Antibody substitutions against a Sphingomonas thioredoxin family protein

The target was a thioredoxin family protein from Sphingomonas, or possibly one domain of it. Its site comprised a helix end running into a loop, a neighbouring strand, and a patch bearing a tryptophan and an arginine.

Target sequence: MVLLSATSAAGEPPAYPTRTVLLFVAGWCAPCRAELQQLPQITAAARPYRVLVVPVDSGRRVEQMLAGVPAVQRWRPQGEGWTRVQADLLSATAGLPYSVALGADGRPCASSRRGLDPARAADLVSRCEASL

Starting antibody Fv: VH: QVQLVQSGAEVKKPGASVKVSCKASGYTFLDYSINWVRQAPGQGLEWMGEIIPQFNETYYDEKFQGRVTMTRDTSISTAYMELSRLRSDDTAVYYCARFPFLDDIGQDYWGQGTTVTVSS VL: DIQMTQSPSFLSASVGDRVTITCRASQSIYEQLAWYQQKPEKAPKRLIYKASNLESGVPSRFSGSGSGTEFTLTISSLQPEDFATYYCQQTATSPLTFGQGTKLEIK

Structure prediction before any mutation:
């Protein structure tokens, strides 16, 4: 996983992983559990974008949710990188479920406030590609 | 300083539409969603929906699906809520609000409210 | 959708009284609950987030507790400025539903 530049204060937007769907989850988020039960089908439908699962909280509840997620699909930005994700991506929503597509330039291009399923994942990727 | 300033009061007849504006200042408009909440006279708060200005992404409570449209104009940092086919029970104060999400830290910010009266 | 039910709907009390307002969720929302205060002719204002955390500037006489489906807001000694309507809101998933409200009136 490529570490992101932590600051956009100098005028350059940070570059996140390219052609990626970020699926935000929390231990208190029941619809997020439903998304993760379909993670293989969501991942397939999102191609050629990859899908990364991003916990927004910590603790036993969210760790139990992540136990079934392949390690290569878990993304946990740390420190200043996490602060940037919160400011750039998470502040845009009042809650979960929430997912964001990152385009070829590593910038957000589309989002979904509905829990993903395969159809919604494909739609999210399609909307991102159309905005590029 | 964060501010949400709404358009003025409206009086409408049943069957008409109303469009309420919410102008944001004191923060980066594209970085935060705008929520719409209404309150009928003597009644409680009712969450209507949310718009994410960056992507024009909306989510409406099922109760309002088909009658509500939330839009925005990013060039003037303004969100809009339009409610169509008005009924007398749509008489309410309509609020725009910015709710915090980042670990719930930070203030909620509310517009001053817009009174919409639907006279039968 | 998660339904939020408050009780009581009305509460009449005197300055200095201790009051408790309850909020019940139709399914577990863990700790994802906020409490709001609304005075007449004003927009609401958040007092408490994540069930028990006071907003900056909120007097310590306000407290919140609970998790899962049962939550309480307590005002330990009412002041004249506390007579208002109080709402809970679940913050776990959209739609971000509110309780019906509790109007706290002076006796």

All structures and outcomes here were computed, and none was confirmed by experiment. Numbering runs sequentially along each chain and follows no antibody scheme.

The first mutant combined heavy-chain Asp31Ser in CDR-H1 with Pro53Leu and Asn56Gly in CDR-H2. Asp31 had hydrogen-bonded through its backbone to target Ser91 and Ala92, while the other two had no persistent contact. The result was a predicted gain, and this became the current lead. Ser31 kept both bonds, heavy-chain Glu50 and Ile52 settled against target Ala94 and Thr93, and heavy-chain Glu57 traded its salt bridge with target Arg127 for a hydrogen bond to Ser111. Removing a proline and adding a glycine may have let CDR-H2 relax.

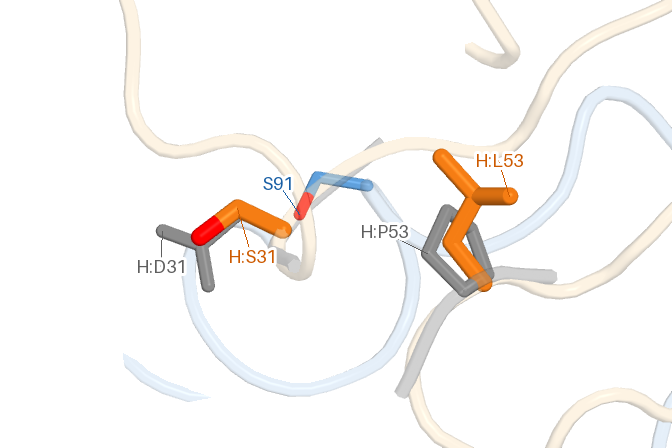
Heavy-chain Asp31Ser and Pro53Leu with target Ser91, with old side chains gray, new ones orange and target residues blue. In every panel, a dashed line is a polar contact in that particular model; the discussion ignores those that don't recur across predictions.

Light-chain Tyr30Gln and Gln32Asp altered two CDR-L1 residues that lay against target Trp28, with Tyr30 also touching target Arg61. A large predicted loss followed. Both still reached the tryptophan, and Gln30 touched target Ala30 and hydrogen-bonded to Arg61, so the contacts explained little. Losing a ring or placing a charge beside the indole may have been costly.

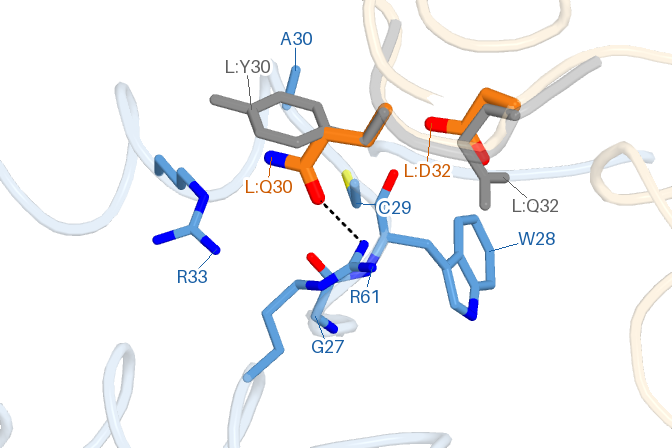
Light-chain Tyr30Gln and Gln32Asp near target Trp28 and Arg61, with the old binder laid onto the new pose.

Next, heavy-chain Glu57His was paired with light-chain Gln32Trp. The glutamate had hydrogen-bonded along target Ser111 to Arg113, and the glutamine had touched target Trp28. The predicted loss was large, and the antibody could not be placed reliably. Either lost hydrogen bonds or crowding at the tryptophan could have been responsible.

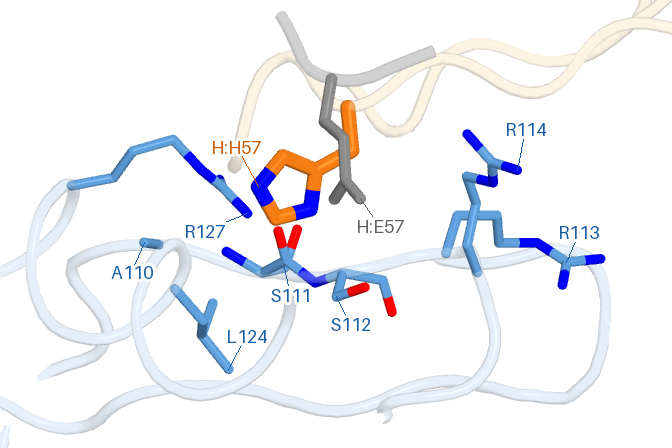
Heavy-chain Glu57His, laid onto the earlier pose, near target Ser111, Ser112, Arg113 and Arg127.

Heavy-chain Phe101Ala came with light-chain Glu31Trp. The CDR-H3 phenylalanine had rested on target Trp28, Leu90 and Thr93 to Leu96, and the glutamate had formed a salt bridge with target Arg61. This mutant showed a large predicted loss. The alanine reached only target Ser91, and the new tryptophan found no lasting partner. Removing a broad hydrophobic contact and an ion pair together was the likely cause.

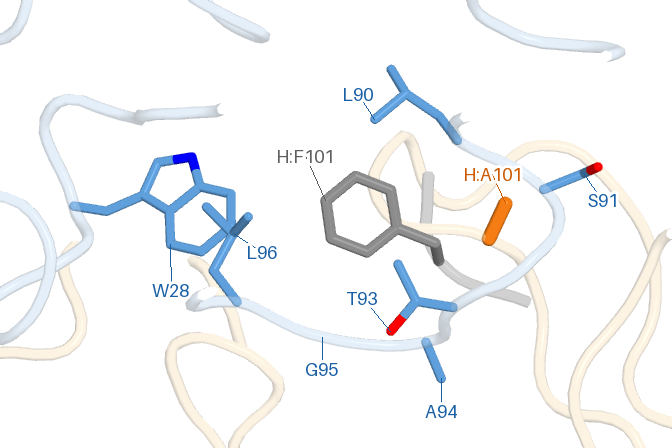
Heavy-chain Phe101Ala with target Trp28, Leu90, Ser91 and Thr93 to Leu96.

Heavy-chain Asp103Asn and Gln107Arg changed two CDR-H3 residues that had no regular contact with the target. They brought a predicted gain and were carried forward. Asn103 only grazed target Ala94 and Arg107 stayed clear, but heavy-chain Glu50 acquired a hydrogen bond to target Thr93. The effect was probably indirect, perhaps through the loop's shape or its less negative charge.

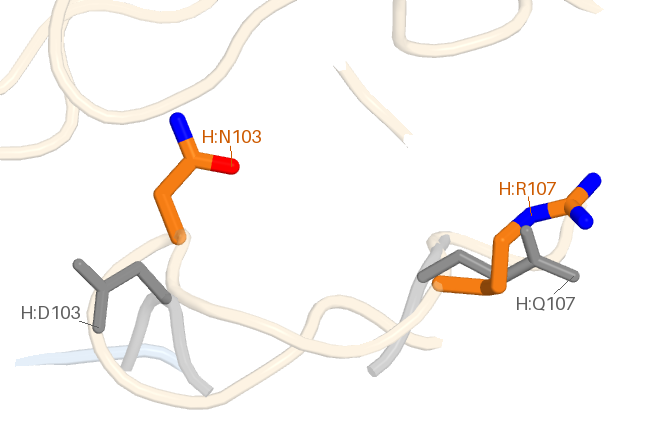
Heavy-chain Asp103Asn and Gln107Arg, with the old binder laid onto the new pose and no target residue near enough to draw.

The next substitutions were heavy-chain Ile52Leu and Pro100Val. Ile52 had leaned on target Thr93 and Arg113, and Pro100 had brushed target Ala94. The prediction was essentially unchanged, so the current lead stood. Leu52 added target Tyr98, Val100 made no stable contact, and heavy-chain Ser33 and Tyr59 each lost a hydrogen bond. Extra packing may have offset the missing bonds.

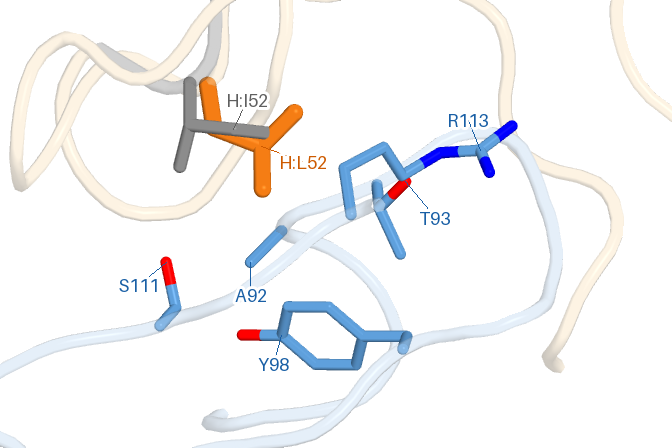
Heavy-chain Ile52Leu among target Thr93, Tyr98 and Arg113.

Heavy-chain Glu50Asp, Phe101Tyr and Leu102Asn were then tried together. Glu50 had hydrogen-bonded to target Thr93 and the Ala94 backbone and paired with Arg113. Phe101 had covered target Val56, Leu90, Thr93, Gly95 and Leu96, and Leu102 had met target Trp28, Gly95 and Leu96. The outcome was a large predicted loss. Asp50 kept only the salt bridge, and both CDR-H3 residues let go of target Gly95 and Leu96. Aspartate was probably too short, and polar groups likely suited the hydrophobic patch poorly.

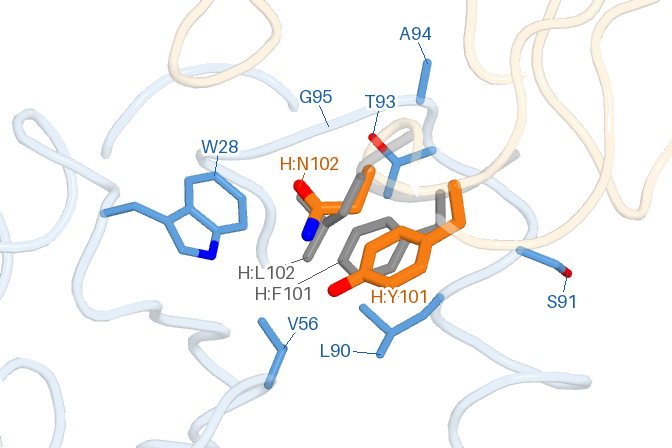
Heavy-chain Phe101Tyr and Leu102Asn with target Trp28, Val56, Leu90 and Thr93 to Gly95.

Another mutant carried heavy-chain Glu50Lys and Tyr59Arg with light-chain Tyr30Asn. Glu50 had held target Thr93, Ala94 and Arg113, Tyr59 had lain along target Ser112 to Arg114, and Tyr30 had touched target Trp28 and Arg61. It suffered a large predicted loss and gave no dependable model of the complex. Two positive side chains facing the target's arginines plausibly caused repulsion.

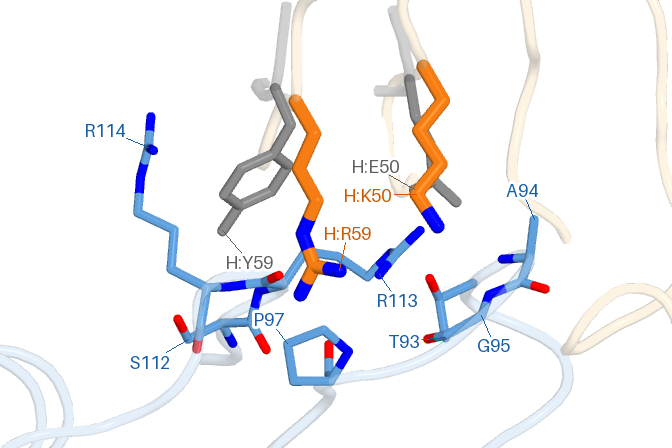
Heavy-chain Tyr59Arg and Glu50Lys, laid onto the earlier pose, near target Thr93, Ala94, Arg113 and Arg114.

Heavy-chain Glu50Tyr and Phe55Glu replaced that same glutamate and the CDR-H2 ring that covered target Pro108 to Ser111. The predicted loss was large, and the binding orientation was uncertain. Tyrosine could not supply the salt bridge, and a carboxylate was probably a poor match for that largely nonpolar stretch.

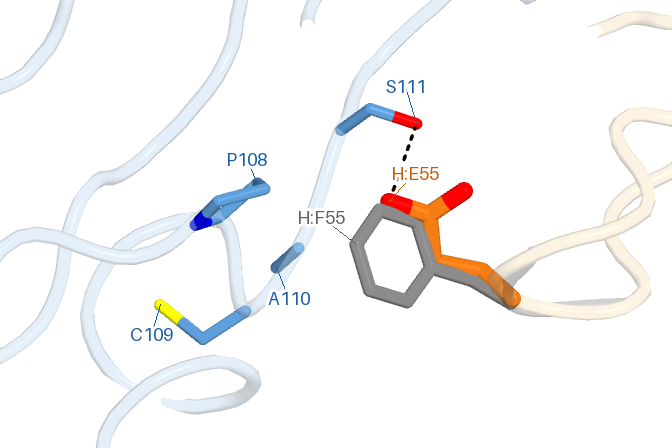
Heavy-chain Phe55Glu beside target Pro108, Cys109, Ala110 and Ser111.

Heavy-chain Glu50Asp and Glu57His were combined with light-chain Ala92Ile in CDR-L3. The glutamates had paired with target Arg113 and Arg127 respectively, and the alanine had touched target Trp28. A large predicted loss resulted, without a trustworthy placement. Disturbing both acidic contacts may have been enough, although the bulkier isoleucine could have contributed.

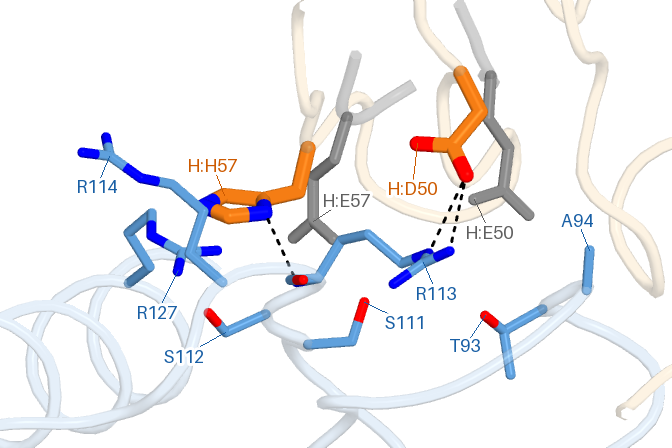
Heavy-chain Glu57His and Glu50Asp with target Thr93, Ser111, Arg113 and Arg127.

Heavy-chain Asn35Ser accompanied light-chain Gln32Tyr and Ala92Ser. The asparagine had just reached target Ala94, and both light-chain residues had rested on target Trp28. This produced a plain predicted loss. Ser35 fell out of contact, both tryptophan contacts survived, and heavy-chain Glu57 lost its hydrogen bonds to target Ser111. That suggested a small shift across the interface.

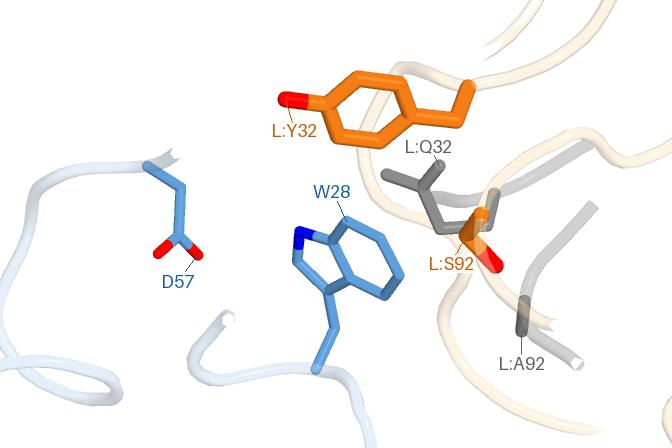
Light-chain Ala92Ser and Gln32Tyr near target Trp28 and Asp57.

Heavy-chain Leu102Ile was paired with light-chain Tyr30His. The leucine had touched target Trp28, Gly95 and Leu96 and made a backbone hydrogen bond with Ala94, while the tyrosine had met target Trp28 and Arg61. The pair gave a predicted gain and entered the current lead. All those contacts persisted, and His30 added a hydrogen bond to target Arg61. Glutamine had made that bond in a losing mutant, so the benefit may have come from combining it with a ring, or from the isoleucine's fit.

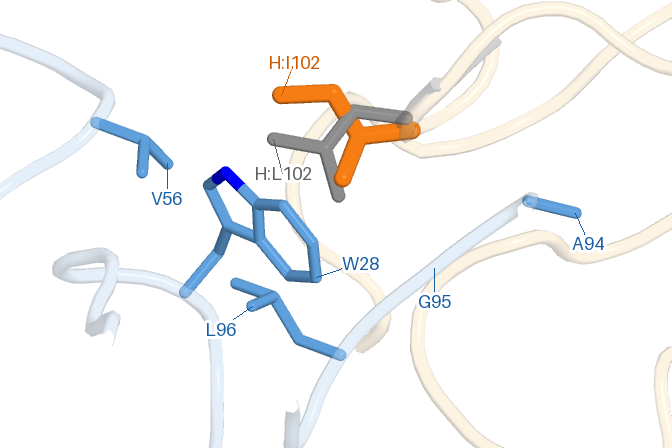
Heavy-chain Leu102Ile with target Trp28, Val56 and Ala94 to Leu96.

Then came heavy-chain Glu50Tyr and Pro100Ile with light-chain Gln32Leu. The glutamate had bonded to target Thr93, Ala94 and Arg113, the proline had skimmed Ala94, and the glutamine had touched Trp28. There was a large predicted loss, and no convincing complex emerged. Removing the glutamate was the likeliest cause, given the earlier mutants, but it was not tested alone.

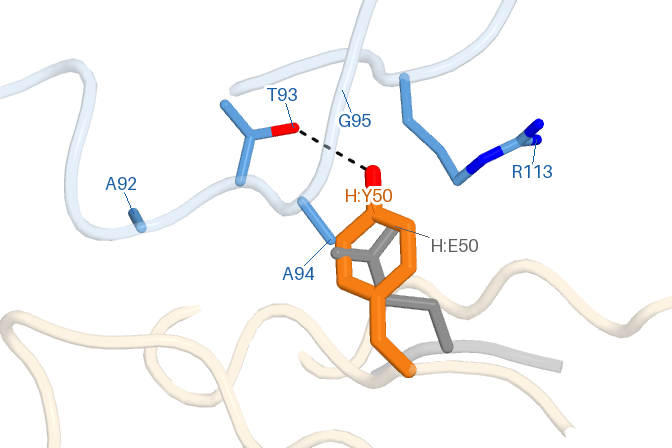
Heavy-chain Glu50Tyr near target Ala92 to Gly95 and Arg113.

Heavy-chain Ser31Asp, Ser33Arg and Ile102Val followed. Both serines had made backbone hydrogen bonds with target Ala92, and the isoleucine had sat against target Trp28, Gly95 and Leu96. The mutant took a large predicted loss, leaving its contacts unresolved. Aspartate had been accommodated in the starting design and valine was a modest change, so suspicion fell on the long arginine crowding the target loop.

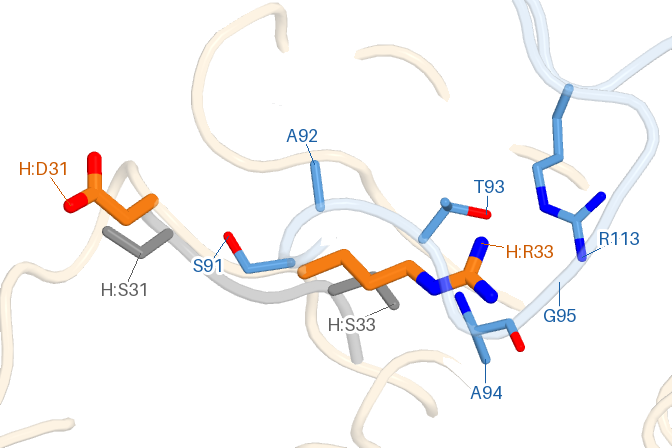
Heavy-chain Ser33Arg and Ser31Asp with target Ser91 to Gly95 and Arg113.

Heavy-chain Ser31Ile and Phe55Arg changed a backbone partner of target Ser91 and Ala92, and the ring over target Pro108 to Ser111. Together they incurred a large predicted loss. Ile31 kept its bonds, but Arg55 touched only target Cys109 and Ala110, and heavy-chain Ser33 and Glu50 each lost a hydrogen bond. A flexible, charged side chain probably covered that surface less well than the ring.

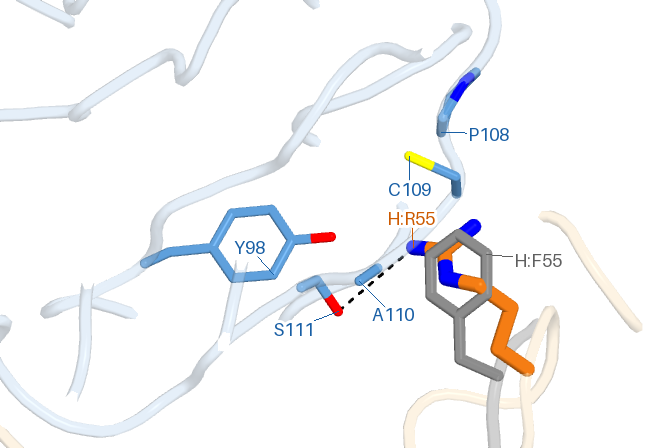
Heavy-chain Phe55Arg beside target Tyr98 and Pro108 to Ser111.

Heavy-chain Ser33Tyr, Glu50Leu and Ile102Leu involved three residues that had hydrogen-bonded to target Ala92 through Ala94, with Glu50 also engaging target Arg113. The predicted loss was large, and the docking was unreliable. Leu102 had served in earlier leads, which pointed to the bulky tyrosine, the missing carboxylate, or both.

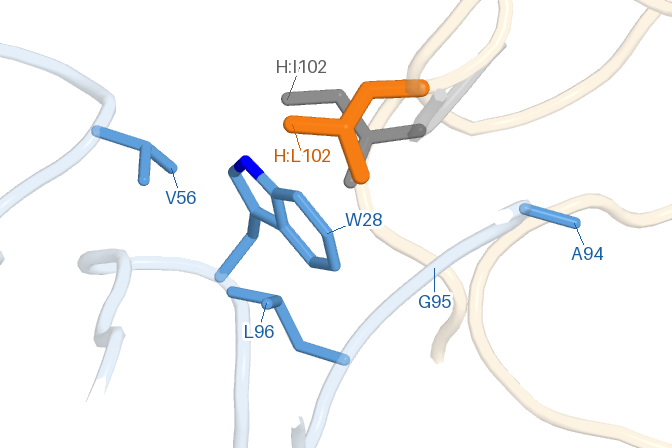
Heavy-chain Ile102Leu with target Trp28, Val56 and Ala94 to Leu96.

The best design overall carried heavy-chain Asp31Ser, Pro53Leu, Asn56Gly, Leu102Ile, Asp103Asn and Gln107Arg, plus light-chain Tyr30His. It showed a large predicted gain over the start, with a confidently modelled interface.

Final Fv: VH: QVQLVQSGAEVKKPGASVKVSCKASGYTFLSYSINWVRQAPGQGLEWMGEIILQFGETYYDEKFQGRVTMTRDTSISTAYMELSRLRSDDTAVYYCARFPFINDIGRDYWGQGTTVTVSS VL: DIQMTQSPSFLSASVGDRVTITCRASQSIHEQLAWYQQKPEKAPKRLIYKASNLESGVPSRFSGSGSGTEFTLTISSLQPEDFATYYCQQTATSPLTFGQGTKLEIK

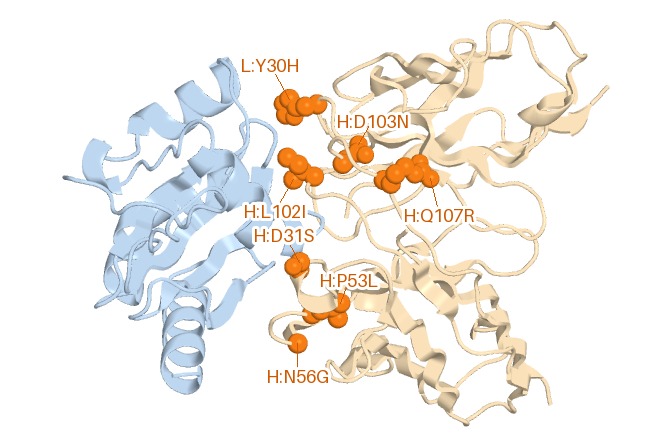
The whole final complex, with the target pale blue, the binder pale orange and side chains that differ from the start as orange spheres.

Because substitutions always came in groups, the preference at each position remained an inference. On the heavy chain, the predictions favored Glu50, long enough to link target Thr93 and Ala94 with Arg113, and Glu57 beside target Ser111 and Arg127. They favored aromatic rings at heavy-chain 55, over target Pro108 to Ser111, and at heavy-chain 101, against target Leu90 and Leu96. Heavy-chain 102 suited isoleucine or leucine, and heavy-chain 33 a small residue whose backbone could reach target Ala92. On the light chain, the favored arrangement put His30, Gln32 and Ala92 around target Trp28, with light-chain Glu31 paired to target Arg61.

The changes to avoid were shortening or removing those acids, adding positive charge near target Arg113, putting polar or charged groups on the hydrophobic contacts, and enlarging heavy-chain Ser33. The predicted gains came from mutants that preserved these anchors and made conservative or peripheral substitutions around them.